Side-chain swaps in a minibinder against a Variovorax peroxiredoxin

The target is a thioredoxin-dependent peroxiredoxin from Variovorax: MTSSAPLFESNDIADAVFAATGVPARAKRVGDLAPDVTLPDAYGRPVRLSDAWHRGPLVLVFYRGGWCGYCNLQLRAWQRQADDLARLGATLLAISPQTPGNSMDTAADNQLAFTVLSDSGLDAANGFDLAFTLPPDLVDFYGTVGTDIPVLNGNGLWVLPVPATYVIDEEGRIRFAHIEEDIRRRAEPLEVLGVIAQMVRDRGVAAVADQGREAGGRL

The starting design is a minibinder of 63 residues in four helices: MLKELLKEAKKMVEEYLSKEDLKEFRKDPDEAIKKIAPEVVEKIKSNSEEYIKVVLELLAELV

Co-folded model of the target and the binder:
Amino acid sequence: MTSSAPLFESNDIADAVFAATGVPARAKRVGDLAPDVTLPDAYGRPVRLSDAWHRGPLVLVFYRGGWCGYCNLQLRAWQRQADDLARLGATLLAISPQTPGNSMDTAADNQLAFTVLSDSGLDAANGFDLAFTLPPDLVDFYGTVGTDIPVLNGNGLWVLPVPATYVIDEEGRIRFAHIEEDIRRRAEPLEVLGVIAQMVRDRGVAAVADQGREAGGRL
Amino acid sequence: MLKELLKEAKKMVEEYLSKEDLKEFRKDPDEAIKKIAPEVVEKIKSNSEEYIKVVLELLAELV
């Protein structure tokens, strides 16, 4: 047989899927205030995002669920950076539409020590403007490949966040945002750690300047 | 355009990938692509391994 045309051009499927969501145009960005939501962790215990960012820089990783191969690779890559996060005083919270129980399974399967949160009601995904309902053609495709997202996530919904990585400072301001339109352009943990390191240095400089002003005033 | 692309992706999955291949994508897509790409290239024989890997990477995002 003669050569046939390629089945896909580079980026064609990813571009078509993510363009159809509308999320890239509306998602929270650098400079926005992070919505403050409370979500259960894998044990059902409430976690308020503002309690986390008040303790230090907060990394939020939105992922689709434990069935997602590339999401699992990203989560394991973050686990390998746990010591560097702790050294910087940063917290990581991973968020998906899974139930608390399915979130626990994801953490166990990937040997994650950081907190995984259950967003089965989509409060965080909607608050960050990341959520989209899968169109019928995409639902049909997932049926072909045996990925029953409502069952696998346990929330009964054909709704997903577009994967994203945020860094939130201690005032609740977004300082880094990567909204994943293509799996080949995921935020690398080392790049994100560089952003956090710069944030920590900048806060240290500001604190020194304030102390100098206060010390001078106490004469 | 999405409808047509999904029809082509569905055909790719049905003609060239096994259920076991799809399970491997869910575990570790990078290792799955390394294992599966040569097998698919042998079946199709009309596309380069580089092209097949790009297609498998795009499909792995969907599964």
């Amino acid at each position: 047989m003669t050569s046939s045309a390629p089945l896909f051009e580079s980026n064609d499927i990813a571009d078509a899927v993510f363009a159809a969501t509308g999320v890239p145009a509306r998602a929270k960005r650098v400079g926005d205030l992070a919505p403050d939501v409370t979500l259960p962790d894998a044990y059902g215990r409430p976690v308020r995002l503002s309690d986390a960012w008040h303790r230090g820089p907060l990394v939020l990783v939105f992922y689709r669920g434990g069935w997602c191969g590339y999401c699992n690779l990203q989560l394991r890559a973050w686990q390998r950076q746990a010591d560097d996060l702790a050294r910087l005083g940063a917290t990581l919270l991973a968020i998906s539409p899974q139930t608390p129980g399915n979130s626990m399974d994801t953490a166990a399967d990937n040997q994650l020590a950081f907190t995984v949160l259950s967003d089965s009601g989509l409060d965080a995904a909607n608050g960050f403007d990341l959520a989209f309902t899968l169109p019928p053609d995409l639902v049909d495709f997932y049926g072909t490949v045996g990925t029953d997202i409502p069952v696998l996530n346990g929330n009964g919904l054909w709704v997903l966040p577009v994967p994203a990585t945020y860094v939130i400072d201690e005032e609740g301001r977004i300082r880094f945002a990567h909204i994943e339109e293509d799996i080949r352009r995921r935020a690398e943990p080392l790049e994100v750690l560089g952003v956090i390191a710069q944030m920590v240095r900048d806060r240290g400089v500001a604190a020194v300047a304030d102390q100098g002003r206060e010390a001078g005033g106490r004469l | 355009m999405l409808k047509e692309l999904l029809k082509e992706a569905k055909k790719m999955v049905e003609e060239y990938l096994s259920k076991e291949d799809l399970k491997e994508f869910r575990k570790d897509p990078d290792e799955a692509i390394k294992k599966i790409a040569p097998e698919v290239v042998e079946k199709i024989k009309s596309n380069s391994e580089e092209y097949i890997k790009v297609v498998l990477e795009l499909l792995a995002e969907l599964v």

Binder helix 1 lies across two parts of the target, an N-terminal stretch that includes Leu7, Phe8 and Ile13, and a helix running from Asp137 to Val145. Binder helices 2 and 3 reach target Thr147 and the surface around Tyr70, while helix 4 meets a mixture of nonpolar and charged target residues, among them Phe18, Arg64, Phe141 and Ile183.

All structures and binding effects described here come from computation, not from measurement. Each mutant carries one swap in the binder and is compared with the parent sequence, meaning the highest-ranked design up to that point.

Mutant 1. R26L puts leucine in place of Arg26, a helix 2 residue that hydrogen-bonds to target Thr147. Predicted affinity falls sharply. The mutant cannot be placed reliably on the target, so its contacts are unknown. A leucine side chain cannot donate a hydrogen bond, and the loss of that link is a plausible cause.

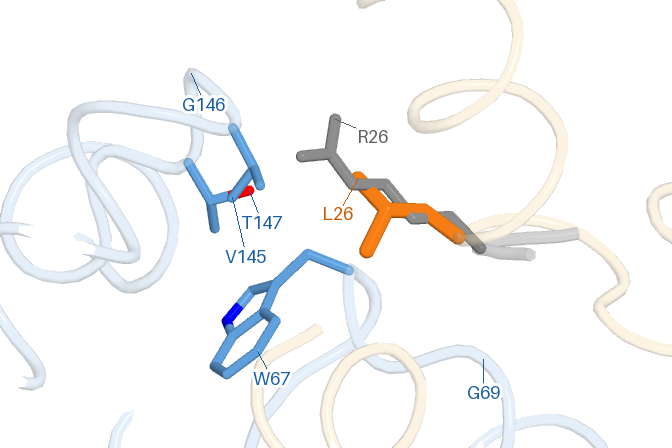
R26L, with the old side chain in gray, the new one in orange and target residues, including Val145 and Thr147, in blue. Dashes in these pictures mark polar contacts in a single prediction; only those that persist from model to model count as bonds in the text.

Mutant 2. R26F exchanges the same arginine, the partner of target Thr147, for an aromatic residue. This mutant is a far poorer predicted binder, again with no dependable bound arrangement. Since neither a branched nor an aromatic hydrocarbon substitutes for arginine, the position probably needs its long reach and polar tip.

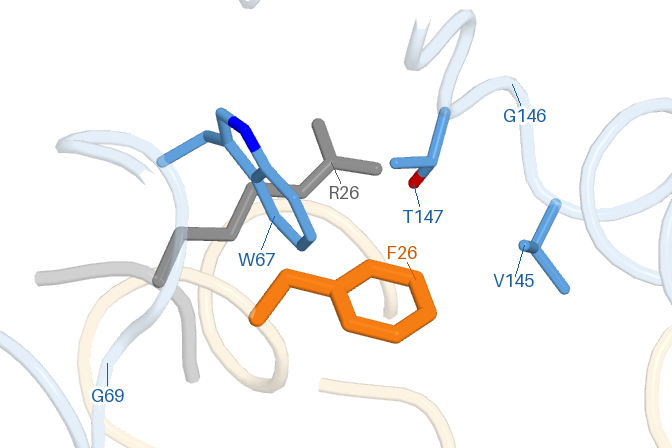
R26F beside target Trp67, Val145 and Thr147.

Mutant 3. L2E introduces a negative charge near the start of helix 1, where Leu2 rests against target Ala16. Predicted affinity is essentially unchanged. Glu2 still meets Ala16, although binder Lys3 loses its contact with target Asp137. The methylene groups of glutamate may supply what little packing is needed here. The parent sequence keeps leucine.

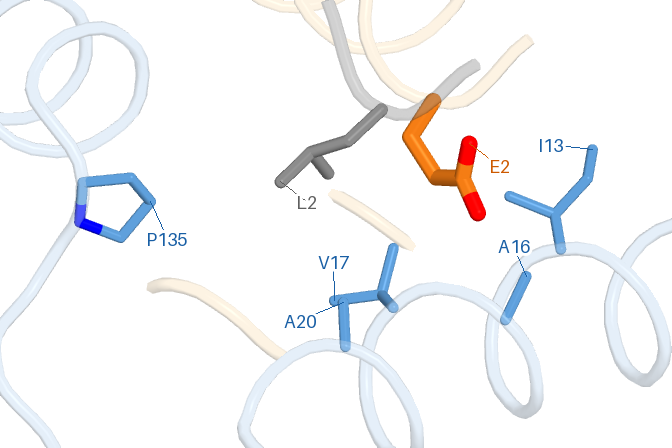
L2E with target Ile13, Ala16 and Val17.

Mutant 4. F25A removes the ring of Phe25 in helix 2, which only grazes target Gly69. The mutant ranks lower. Ala25 makes the same marginal contact, so the interface does not explain the result. The ring may instead support the binder's own fold.

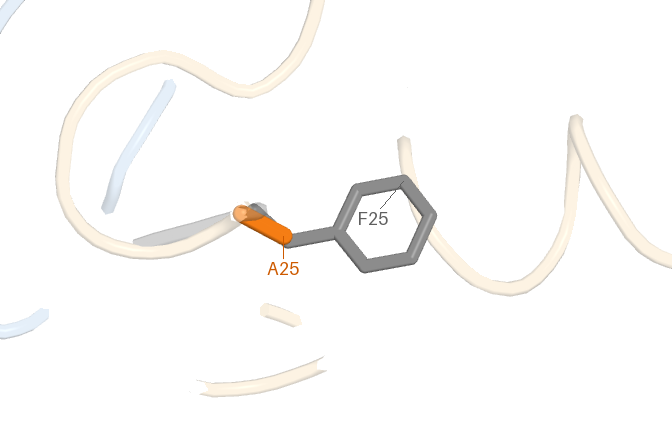
F25A, with no target residue near enough to be shown.

Mutant 5. E61D shortens Glu61 in helix 4. The glutamate lies against target Phe18 and Ile183, hydrogen-bonds through its backbone to Arg64, and sits near the like charge of Glu180. The ranking hardly moves, and the swap is not kept. Asp61 retains the backbone bond and the acidic neighbor but gives up the packing, which suggests that glutamate gains little from those nonpolar contacts.

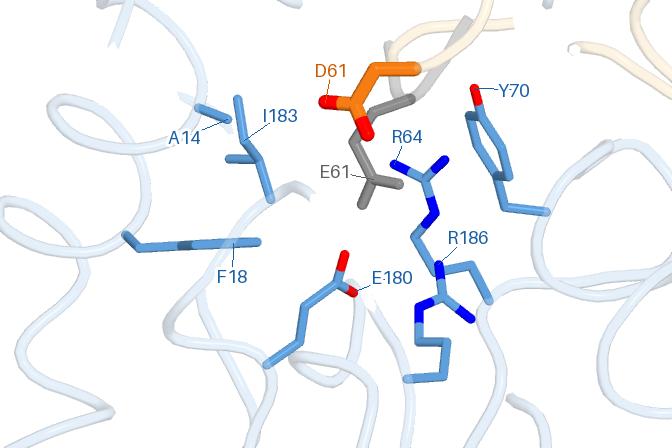
E61D among target Phe18, Arg64, Glu180 and Ile183.

Mutant 6. N47S alters a binder loop where Asn47 brushes target Ser4. Predicted affinity stays about level, and the parent sequence stands. Ser47 lightly touches target Met1 and Thr2, and binder Tyr51 loses contact with target Pro6. Either small polar residue seems adequate at this edge of the site.

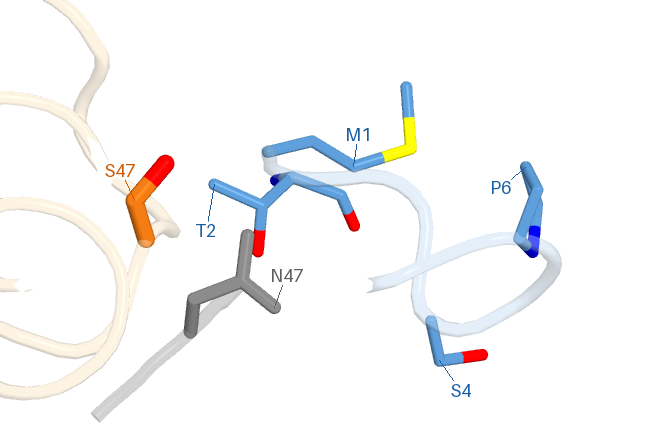
N47S near target Met1, Thr2, Ser4 and Pro6.

Mutant 7. E15K reverses the charge of Glu15, a helix 1 residue with no lasting contact to the target. The mutant ranks alongside the parent sequence and is not carried forward. Lys15 finds no steady partner either, which probably explains why its charge matters so little.

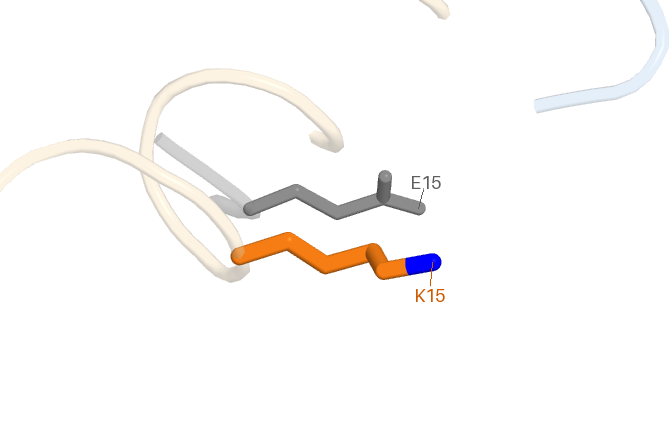
E15K, with no target residue within drawing distance.

Mutant 8. E61Y places tyrosine where Glu61 touches target Phe18 and Ile183, close to Glu180. Predicted affinity increases, and this mutant becomes the parent sequence. Tyr61 keeps the backbone bond to target Arg64 and the contact with Ile183, while binder Val54 now reaches target Ile13. A likely reason is that a large neutral side chain fills the space without the repulsion from Glu180 that both glutamate and aspartate would feel.

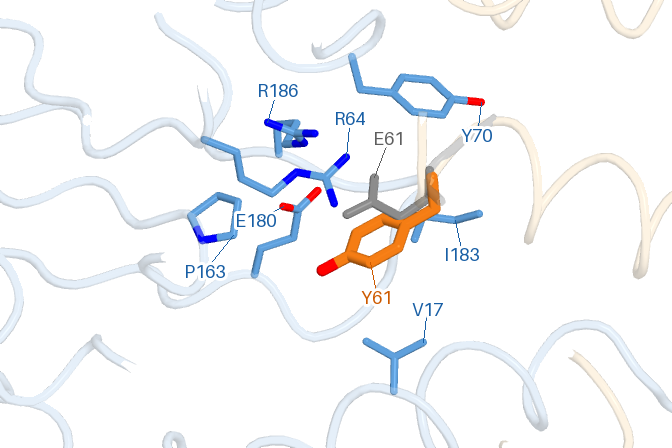
E61Y with target Arg64, Tyr70, Glu180 and Ile183.

Mutant 9. L59I moves the branch point of Leu59, a helix 4 side chain that leans on target Phe141. The mutant is predicted to bind more tightly, so Ile59 joins Tyr61 in the parent sequence. Ile59 itself only skims Phe141, but binder Val13 gains a contact with that ring. The benefit may be indirect, with the new shape letting helix 1 settle against the target.

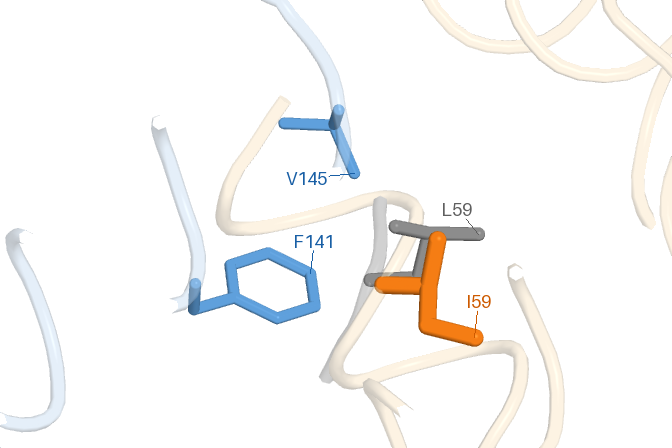
L59I next to target Phe141 and Val145.

Mutant 10. L62D substitutes aspartate for Leu62 in helix 4, which nestles among target Leu138, Phe141 and Tyr142 and forms a backbone hydrogen bond to Tyr142. Predicted affinity decreases greatly, and no trustworthy model of the complex emerges. A carboxylate in this hydrophobic cluster would probably pay heavily for shedding its water while filling less space than leucine.

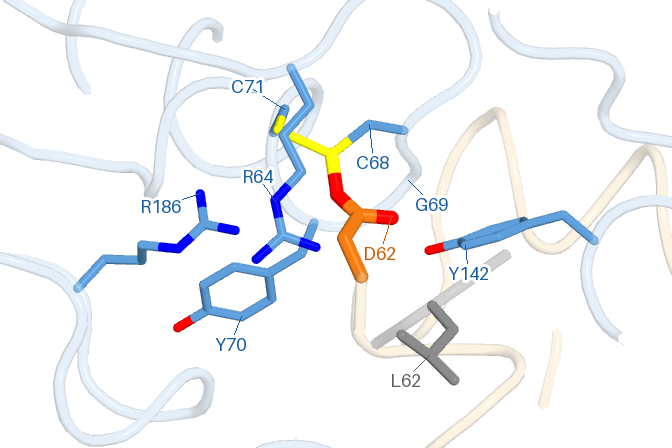
L62D with target Arg64, Tyr70, Tyr142 and Arg186.

Mutant 11. E57L replaces Glu57 in helix 4, which hydrogen-bonds to target Ser10 and lies along Arg184. The result is a better predicted binder and the new parent sequence. Leu57 forgoes the hydrogen bond but contacts target Tyr70 and Ile183 as well as Arg184, and binder Val54 now touches Ser10. Covering this nonpolar surface is apparently worth more than the polar link it replaces.

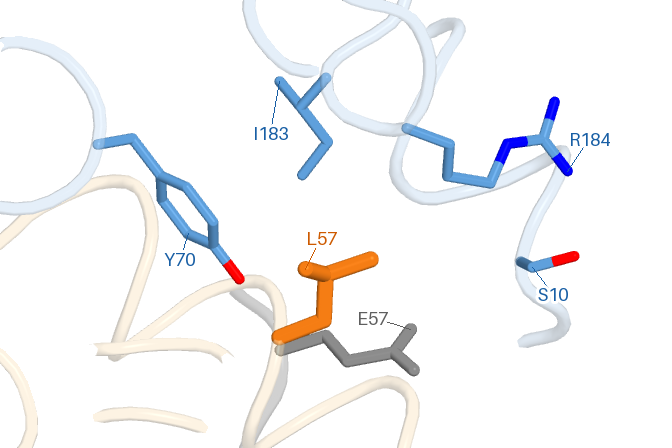
E57L among target Ser10, Tyr70, Ile183 and Arg184.

Mutant 12. K10E reverses the charge of Lys10 in helix 1, which forms a salt bridge with target Asp140 and rests on Thr144. The mutant ranks far lower. Glu10 still touches Thr144 and even hydrogen-bonds to it, but the salt bridge is gone. Binder Glu8, Val13 and Leu22 also lose contact with target Leu7, Phe141 and Val145, respectively. Unlike position 15, this position faces a charged partner, so the reversal probably turns attraction into repulsion.

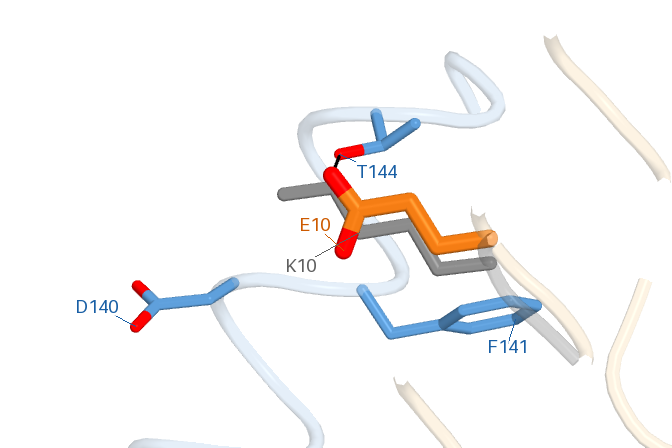
K10E beside target Asp140, Phe141 and Thr144.

Mutant 13. L2I exchanges Leu2 for its isomer. In the current parent sequence, the leucine makes only glancing contact with target Ala16, Val17 and Pro135. Predicted affinity holds steady, and the swap is not adopted. Ile2 sits more closely on Ala16 and Val17, but binder Met1 parts from target Phe8 and Ala16, and binder Glu8 from target Leu7. The gains and losses may simply cancel.

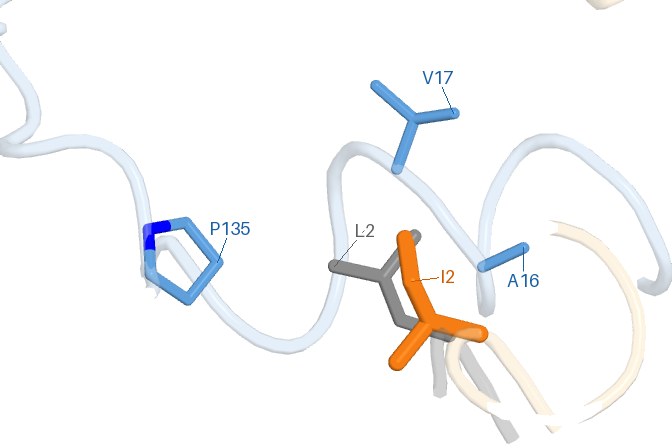
L2I near target Ala16, Val17 and Pro135.

Mutant 14. Y61F removes the hydroxyl of Tyr61. In the current parent sequence, this tyrosine contacts target Phe18, Tyr70, Glu180 and Ile183, with a side-chain hydrogen bond to Glu180 and a backbone one to Arg64. The mutant is predicted to bind more weakly. Phe61 keeps the backbone bond and most of the packing, trading Tyr70 for target Val17, but cannot hydrogen-bond to Glu180. The hydroxyl therefore seems to contribute, although contacts around target Leu7 and Phe8 also shift.

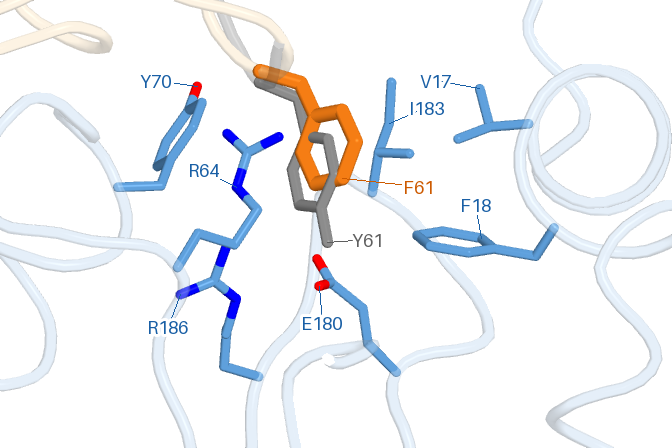
Y61F among target Val17, Phe18, Tyr70, Glu180 and Ile183.

Mutant 15. F25H puts a smaller, more polar ring in place of Phe25, which scarcely reaches target Gly69. Predicted affinity falls steeply. His25 touches Gly69 just as faintly, while binder Glu8, Val54 and Leu57 lose contact with target Leu7, Ser10 and Tyr70, respectively. The local contacts offer no explanation. Together with F25A, the result suggests that a large nonpolar residue here helps hold the binder's helices in position.

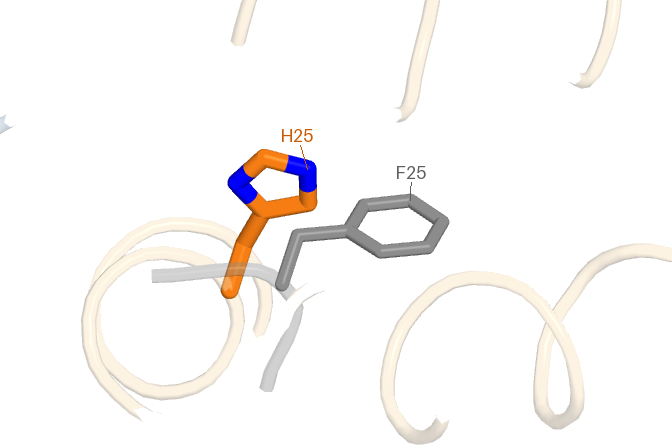
F25H, with no target residue close enough to appear.

The best design of the series carries E61Y, L59I and E57L. It ranks far higher than the starting design, and its interface is modelled with confidence. Its sequence is: MLKELLKEAKKMVEEYLSKEDLKEFRKDPDEAIKKIAPEVVEKIKSNSEEYIKVVLLLIAYLV

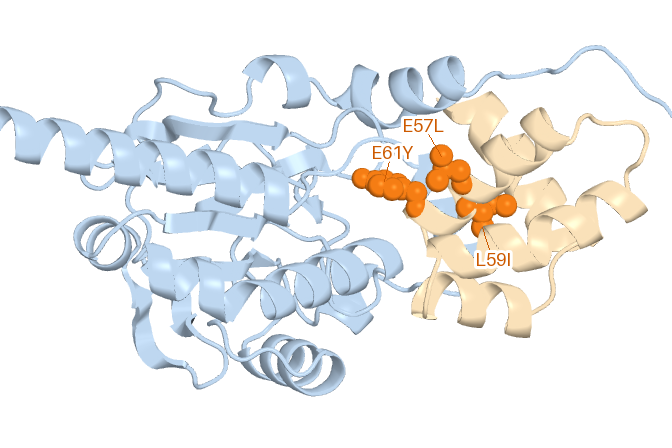
The final complex, with the target in pale blue, the binder in pale orange and the side chains that differ from the start as orange spheres.

Against this target, the predictions favor a largely nonpolar face on binder helix 4: leucine at 57 against target Tyr70 and Ile183, isoleucine at 59 near Phe141, and leucine at 62 among Leu138, Phe141 and Tyr142. At binder position 61 they favor tyrosine, whose ring covers nonpolar surface while its hydroxyl can pair with target Glu180.

Elsewhere they favor long, basic side chains, with binder Lys10 opposite target Asp140 and binder Arg26 hydrogen-bonding to target Thr147 and the backbone of Val145. Binder Phe25 is also preferred, despite its slight contact, whereas positions 2, 15 and 47 tolerate the swaps tried. The predictions weigh against acidic residues at 10, 57, 61 and 62, nonpolar residues at 26, and small or polar residues at 25.